Designing an antibody Fv against antibiotic biosynthesis monooxygenase

The binder covers a patch of helices and adjoining loops on antibiotic biosynthesis monooxygenase from Pseudomonadota, a surface that mixes acidic, polar and small nonpolar side chains. All structures and binding effects here are computed, not measured.

Target sequence: MEVLGEQGAEGRKAFYIQIEALPGKEEAVLQMLRDINACVEQEPATGPWFAVRFGPSSFAIFEAFPDLAGRQAHVEGGGGVIFRDIERMNAILAYPAQVHRADVLISKDYFSYAFN

Starting Fv: VH: QVQLVQSGAEVKKPGASVKVSCKASGYTFTAYNINWMRQAPGQGLEWMGWIIPKVGITKYADKFQGRVTFTLDTSISTAYMELSRLRSDDTAVYYCARIDKDYFAFDYWGQGTLVTVSS VL: DVVMTQSPLSLPVTLGQPASISCRSSQSLLASNGAIALHWYLQKPGQSPQLLIYKASNRASGVPDRFSGSGSGTDFTLKISRVEAEDVGVYYCMQGLYSVPTFGQGTKLEIK

The two are predicted to dock like this:
């Protein structure tokens, strides 16, 4: 993966992650996203979390955290293990996942601390 | 009824390894993560790490990195903790616990496994 | 790691009297959704820990209403309105918000 953007000021934090599947590897990317979701289920400081699809091979993750410590906890979580598996990632992604660090400027939240 | 049942007490010499089992029942084993803690005699609780049964991914506390291994046998709903190169200060009660998906608290604990390391 | 500091560490109490235990965290435990990732456990003599209070103020199933939790941010309190003999044990606070769950040192409640 490739990490971009600044660490940010105090306040709510996010990642925007761009993901592009190799031709014919779209189902393998979907399985990778399910595996990451299983890791995120343990992370009370990660939320909201969205895996989205823009086209046949183009995907993204948008996720938020209460602060820098919550985002760092996510970096140290199971999703990070998956993205650092270079052999798996090279087999299914057209290029390294692009992980953009961000500050949350505005939101409307109805999500609880706990996720189903 | 949710239960976590651990293997029995062990006595080990310094330099040996120990493998503690934690058998889960009363819930879908792969739906909840398992954490391991320990407690030395007369001391507080210490987190050792977790394993995510759905994907087999682990995290270990820095203190135990390189000495501890968590594994699973999902066919019998059992988690394992193996600690190698034992020292006398590894004498403790070892616990497995399930983390609640809504509160992220340890809602059910195993009964504990005493591991005694003596020369 | 987030440091959790309990006080007192030893708490002798007369039966029927109230008890109060303090827990302070080195960082805020307030998540962005308003939840508080602070939990209390009781470890009775010879037993494993059991969940007592979750999210600072919610009693776990089967916990008597003489137990209550309060606090926000970094300062938290567990109260027992009238101590009973079965309340003897070690009380731990724990944070579960950040990467490494951490426990307070424990407060040993004894009947004097």
């Amino acid at each position: 993966m490739e990490v971009l953007g600044e660490q940010g000021a105090e306040g709510r934090k996010a990642f925007y992650i761009q993901i592009e599947a190799l031709p014919g590897k779209e189902e393998a990317v979907l399985q990778m996203l399910r595996d990451i979701n299983a890791c995120v289920e343990q992370e009370p400081a990660t939320g909201p979390w969205f895996a989205v699809r823009f086209g046949p091979s183009s995907f993204a993750i948008f996720e938020a955290f209460p602060d820098l410590a919550g985002r760092q906890a996510h970096v140290e979580g199971g999703g990070g293990v998956i993205f650092r598996d270079i052999e798996r990632m090279n087999a299914i992604l057209a290029y390294p996942a692009q992980v953009h660090r961000a500050d949350v400027l505005i939101s409307k939240d109805y999500f609880s601390y706990a996720f189903n | 009824q949710v239960q976590l049942v651990q293997s029995g007490a062990e006595v080990k010499k310094p330099g040996a390894s120990v493998k503690v089992s934690c058998k889960a029942s009363g819930y879908t084993f792969t739906a909840y993560n398992i954490n391991w803690m320990r407690q030395a005699p007369g001391q507080g609780l210490e987190w050792m790490g977790w394993i995510i049964p759905k994907v087999g991914i682990t995290k270990y506390a820095d203190k135990f990195q390189g000495r501890v291994t968590f594994t699973l046998d999902t066919s019998i709903s059992t988690a394992y903790m193996e600690l190698s190169r034992l020292r006398s200060d590894d004498t403790a009660v070892y616990y497995c616990a399930r983390i609640d998906k809504d509160y992220f608290a340890f809602d059910y604990w195993g009964q504990g496994t005493l591991v005694t390391v003596s020369s | 790691d987030v440091v959790m500091t309990q006080s007192p560490l030893s708490l002798p109490v007369t039966l029927g009297q109230p008890a109060s235990i303090s827990c302070r965290s080195s960082q805020s435990l307030l998540a962005s959704n308003g939840a508080i990732a602070l939990h209390w456990y009781l470890q009775k003599p010879g037993q494993s820990p059991q969940l007592l209070i979750y999210k600072a103020s919610n009693r776990a199933s089967g916990v008597p209403d003489r137990f209550s939790g309060s606090g926000s941010g970094t300062d938290f309190t567990l109260k027992i309105s009238r101590v009973e003999a079965e309340d003897v044990g070690v009380y731990y606070c724990m944070q579960g918000l950040y990467s490494v769950p951490t426990f307070g040192q424990g407060t040993k409640l004894e009947i004097k």

Binder residues are marked HC (heavy chain) or LC (light chain), and unmarked residues belong to the target. Numbering is sequential along each chain. Each variant is made from and compared with the parent sequence, the best design so far.

What do HC I99Y, LC A31G and LC S32V do, where the isoleucine grazes Q42, the alanine grazes P66 and the serine rests against P66?

Result: Predicted binding is much stronger, and this becomes the parent sequence. In a shifted pose, HC Y99 lies against Q42 and hydrogen-bonds to its backbone. LC V32 forms a backbone-to-backbone hydrogen bond with P44 and covers A45, T46, G47 and P66, while LC G31 makes little contact. The tyrosine's reach and the valine's nonpolar bulk may both help grip this stretch.

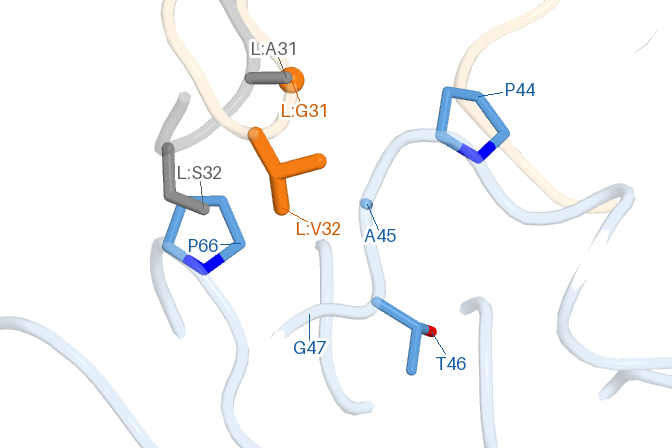
LC S32V and LC A31G beside P44 to G47 and P66, with the old binder overlaid on the new pose, old side chains gray, new ones orange and target residues blue. The close-ups each come from a single predicted structure, whose polar contacts are dashed; the text goes by what most predictions agree on, which may be fewer bonds.

What about HC I52N, HC Y99T, LC G31R and LC S99H, replacing residues that respectively touch C39, hold Q42, skim P44 and P66, and hydrogen-bond to E76?

Result: Predicted binding is greatly reduced. HC N52 and LC H99 bond to the backbones of A38 and A73, and LC R31 meets P44. However, HC T99 hardly reaches Q42 and LC V32 loses its P44 bond, losses that probably outweigh the gains.

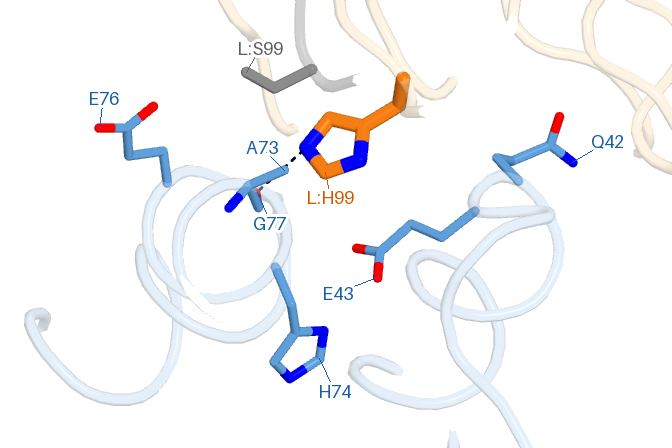
LC S99H near E43, A73, E76 and G77, with the old binder overlaid on the new pose.

HC W50 rests on G78, HC I57 meets V81 and I82, and LC G31 skims P44 and P66. How do HC W50N, HC I57D and LC G31W fare?

Result: They are predicted to impair binding severely. The pose moves, and although HC N50 bonds to Q42, HC Y99 and LC V32 lose their bonds to the target backbone. LC W31 finds no steady partner. HC D57 only grazes the nonpolar patch, which plausibly suits a charge poorly.

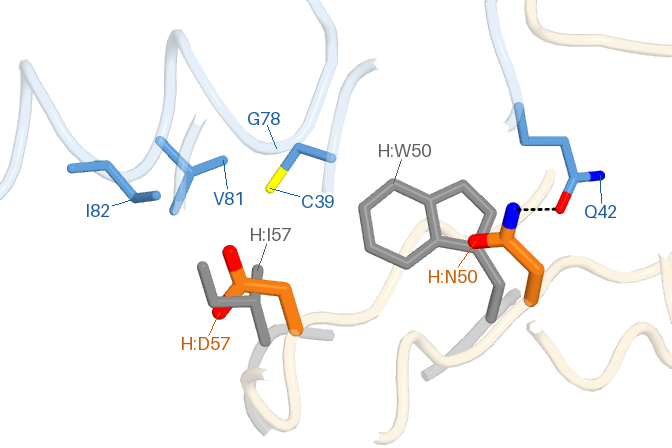
HC I57D and HC W50N near Q42, G78, V81 and I82.

What follows from HC A31D, at a position without steady contact, and LC A37V, where alanine just reaches P44?

Result: Predicted binding is improved, and both edits are kept. LC V37 settles against P44, perhaps filling a gap beside the proline ring. HC D31 still has no steady contact, though an indirect contribution is possible.

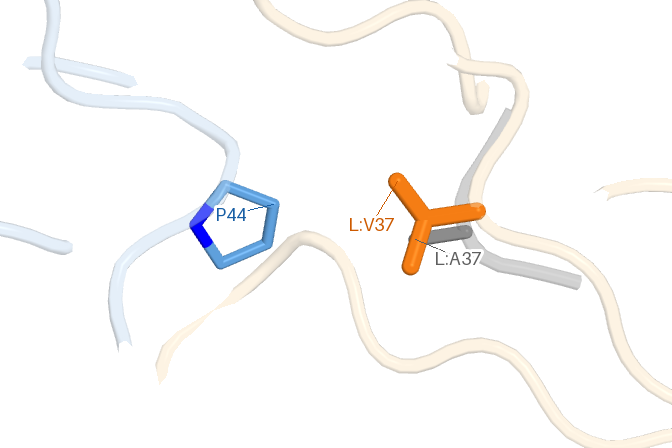
LC A37V beside P44.

LC V32 lies along P44 to G47, and LC G96 brushes P44. What do LC V32S and LC G96S do?

Result: Predicted binding is essentially unchanged, and the parent sequence stays. LC S32 keeps the backbone bond to P44 and adds another hydrogen bond there, while LC S96 remains marginal. Serine may make up in polar contact what it lacks in bulk.

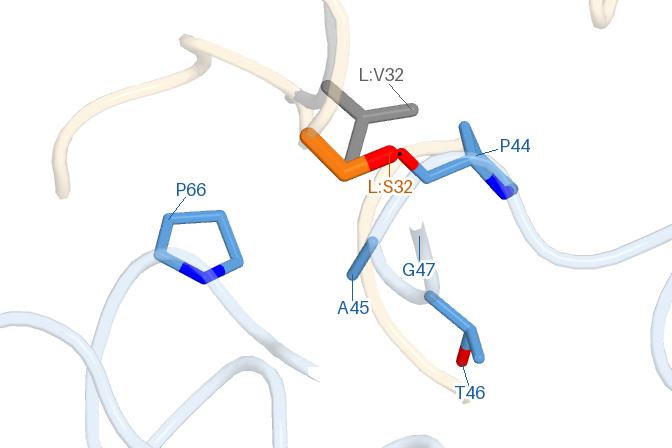
LC V32S beside P44 to G47 and P66.

HC N33 hydrogen-bonds to Q42, HC V55 touches D35, LC Y98 touches A69, and LC P101 has no steady partner. How do HC N33M, HC V55P, LC Y98A and LC P101Y compare?

Result: With predicted binding about the same, the variant is set aside. HC M33 lies against Q42, HC P55 keeps the D35 contact, and LC Y101 remains unengaged. LC A98 loses A69 and LC S99 loses its E76 bond, possibly offset by new light-chain contacts with P66 and D67.

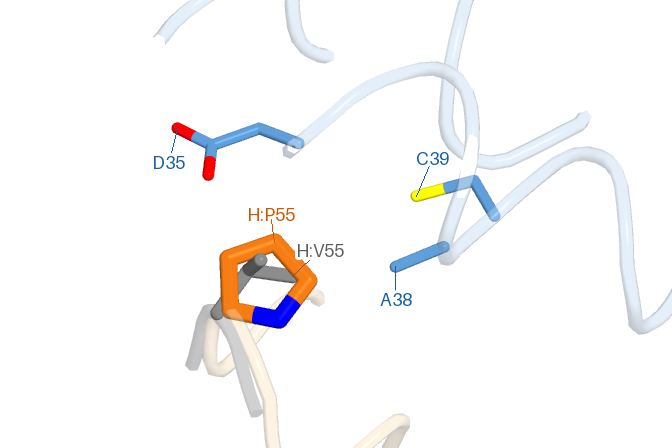
HC V55P near D35, A38 and C39.

What if HC V55K and HC Y99T replace the valine against D35 and the tyrosine holding Q42?

Result: Predicted binding is far weaker. The complex cannot be modelled reliably, so no contacts are available to explain the drop.

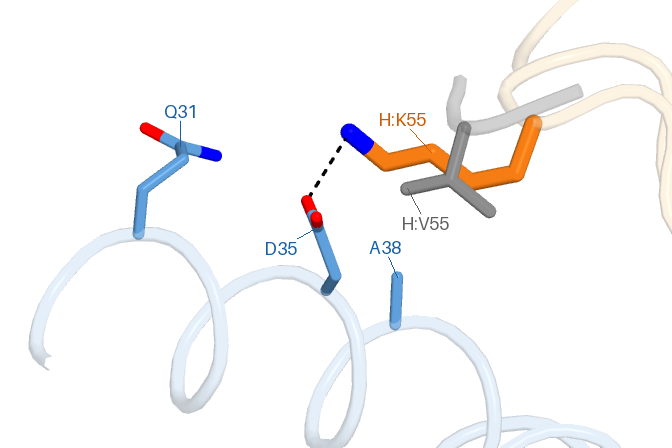
HC V55K near Q31, D35 and A38.

What happens when HC Y99T, at the Q42 contact, is paired with LC S99R, whose serine touches A73 and bonds to E76?

Result: The pair is predicted to impair binding greatly. LC R99 forms a salt bridge with E76, but HC T99 scarcely touches Q42. The new charge pair seemingly cannot compensate for the missing tyrosine.

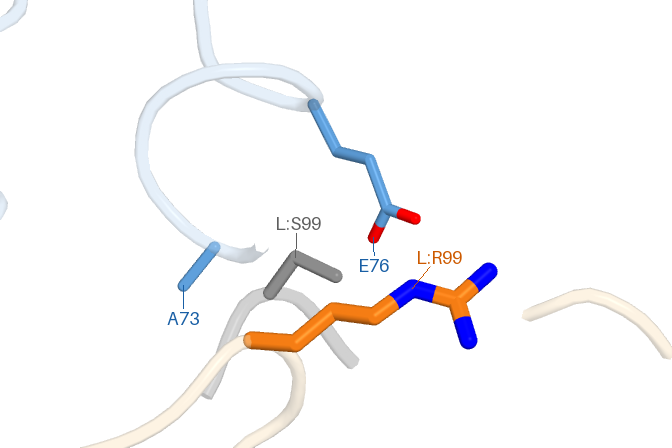
LC S99R beside A73 and E76.

What comes of HC N33M, HC I52L and HC V55P, at contacts with Q42, C39 and D35 respectively, plus LC N33Q, whose asparagine lacks a steady partner?

Result: Predicted binding is stronger, and all four edits enter the parent sequence. HC L52 spans A38, C39 and Q42, LC Q33 reaches S112, and HC M33 and HC P55 rest on Q42 and D35. The last two appeared earlier in a neutral variant, which hints that the wider reach of HC L52 or LC Q33 matters, though neither is isolated.

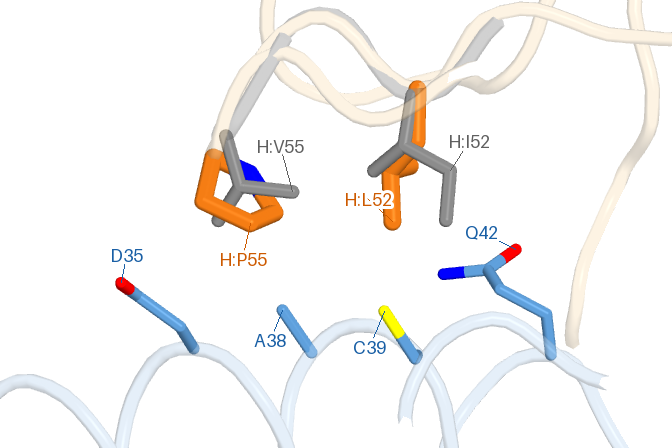
HC I52L and HC V55P beside D35, A38, C39 and Q42.

How do HC L52P, HC I57W and LC Y98W fare, where the leucine meets A38, C39 and Q42, the isoleucine V81 and I82, and the tyrosine A69?

Result: Predicted binding is sharply reduced, and no dependable pose emerges. Proline might distort its loop, or the tryptophans might crowd the interface, but both ideas are conjecture.

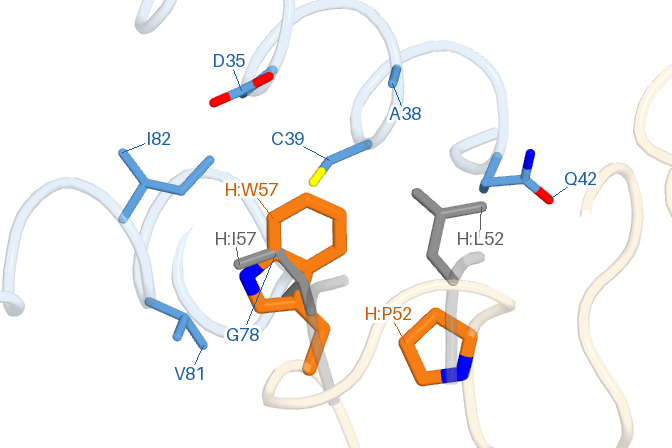
HC I57W and HC L52P near A38, C39, Q42, V81 and I82.

HC Y99 holds Q42, while HC F104, LC G31 and LC V32 gather around P44. What is the effect of HC Y99I, HC F104Y, LC G31A and LC V32R?

Result: This variant has much weaker predicted binding. HC Y104 spreads across Q42 to P44, but HC I99 and LC A31 make only faint contact, and LC R32 retains only G47. Losing the bonds to the Q42 and P44 backbones is a likely cause.

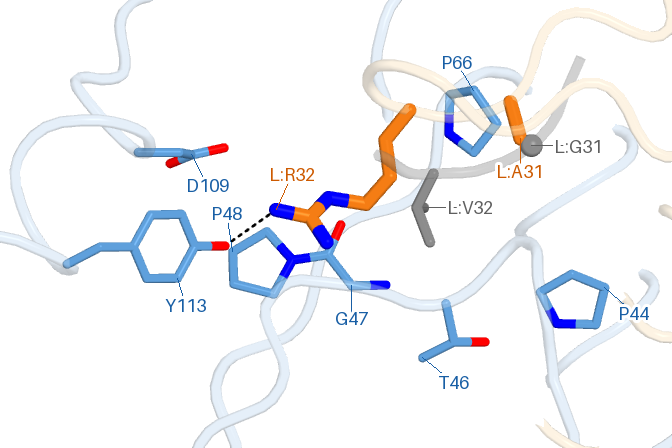
LC V32R and LC G31A near P44, T46, G47 and P66.

What about HC M33N and HC L52F, where both old residues touch Q42, with LC V32S and LC V37A, where both contact P44?

Result: Predicted binding is reduced. HC N33 hardly meets Q42 and HC F52 loses A38, while LC S32 adds hydrogen bonds and LC A37 still touches P44. Since LC V32S was tolerated in an earlier pair, a poorer fit at the other positions seems more likely.

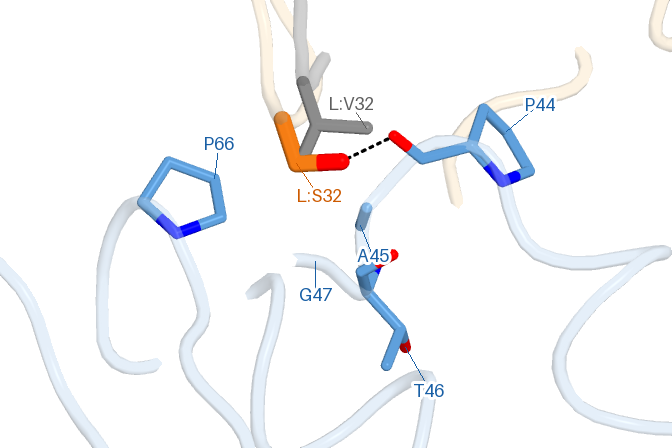
LC V32S with P44, A45, T46, G47 and P66.

What do HC Y99N and LC V37Y do in place of the tyrosine on Q42 and the valine on P44?

Result: They are predicted to impair binding heavily. LC Y37 keeps the P44 contact, but HC N99 loses the Q42 backbone bond and HC K101 no longer lies against E41 and Q42. Asparagine can donate hydrogen bonds but is probably too short here, and the bulkier LC Y37 may also disturb the fit.

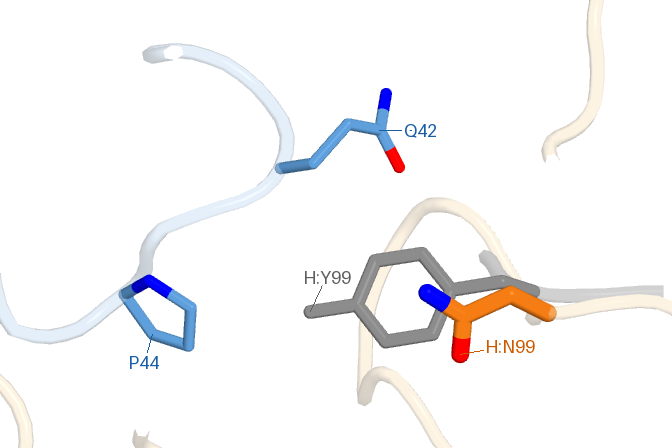
HC Y99N beside Q42 and P44.

HC T58 grazes V81, while HC D102 and HC F106 have no lasting target contact. What follows from HC T58R, HC D102N and HC F106L?

Result: Predicted binding is roughly unchanged, so the parent sequence stands. The new residues engage the target no more than the old ones, which probably explains the tolerance.

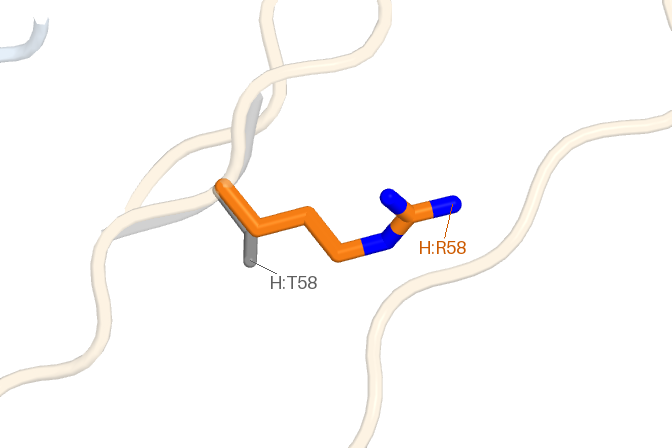
HC T58R, with no target residue close enough to draw.

HC K101 forms a salt bridge with E41 and touches Q42, LC G34 has no steady partner, and LC Y98 rests on A69. How do HC K101Q, LC G34T and LC Y98K compare?

Result: Predicted binding is much weaker. HC Q101 bonds to Q42 but gives up the salt bridge, and LC K98 only skims A69 and A73. Either loss could matter, and LC T34, though out of contact, might strain a loop that favors glycine.

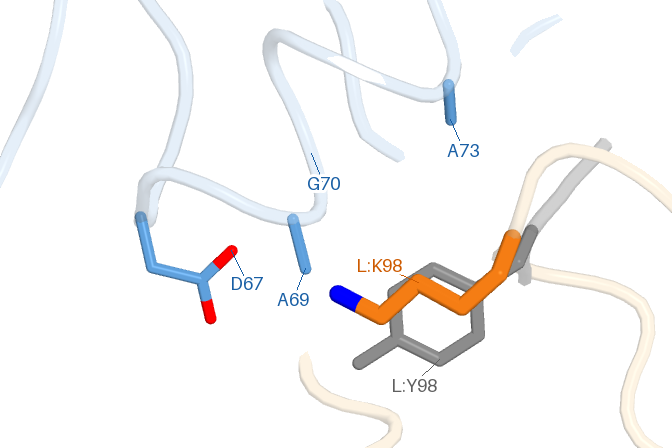
LC Y98K near D67, A69, G70 and A73.

The best design overall carries HC A31D, HC N33M, HC I52L, HC V55P and HC I99Y, with LC A31G, LC S32V, LC N33Q and LC A37V. Its interface is modelled with confidence, and its predicted binding is far stronger than that of the starting Fv.

Final Fv: VH: QVQLVQSGAEVKKPGASVKVSCKASGYTFTDYMINWMRQAPGQGLEWMGWILPKPGITKYADKFQGRVTFTLDTSISTAYMELSRLRSDDTAVYYCARYDKDYFAFDYWGQGTLVTVSS VL: DVVMTQSPLSLPVTLGQPASISCRSSQSLLGVQGAIVLHWYLQKPGQSPQLLIYKASNRASGVPDRFSGSGSGTDFTLKISRVEAEDVGVYYCMQGLYSVPTFGQGTKLEIK

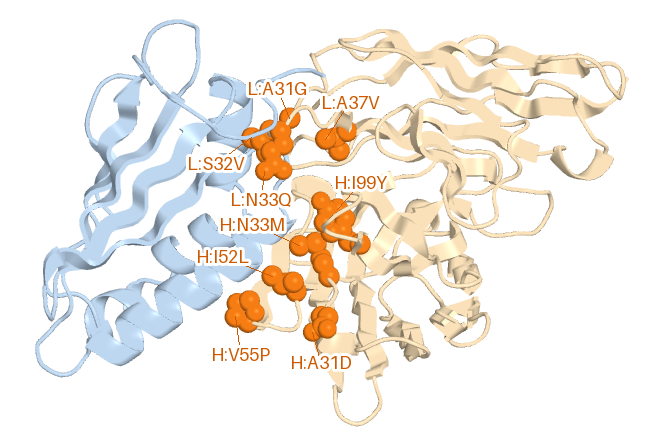
The final complex, with the target pale blue, the binder pale orange and side chains that differ from the start as orange spheres.

What does this target want from a binder?

The predictions favor a grip on E41 to G47, secured by hydrogen bonds to the target backbone. Tyrosine at HC 99 appears central: every variant replacing it has far weaker predicted binding, although each also carries other edits. Around P44, the favored residues are compact, with valine or serine at LC 32, glycine at LC 31 and valine at LC 37.

Along the helices, the models favor nonpolar HC M33, HC W50, HC L52 and HC I57, supported by HC K101 opposite E41 and LC S99 at E76. They argue against combinations that shorten HC 99, put a charge at HC 57 or LC 32, enlarge LC 31, or remove the E41 salt bridge.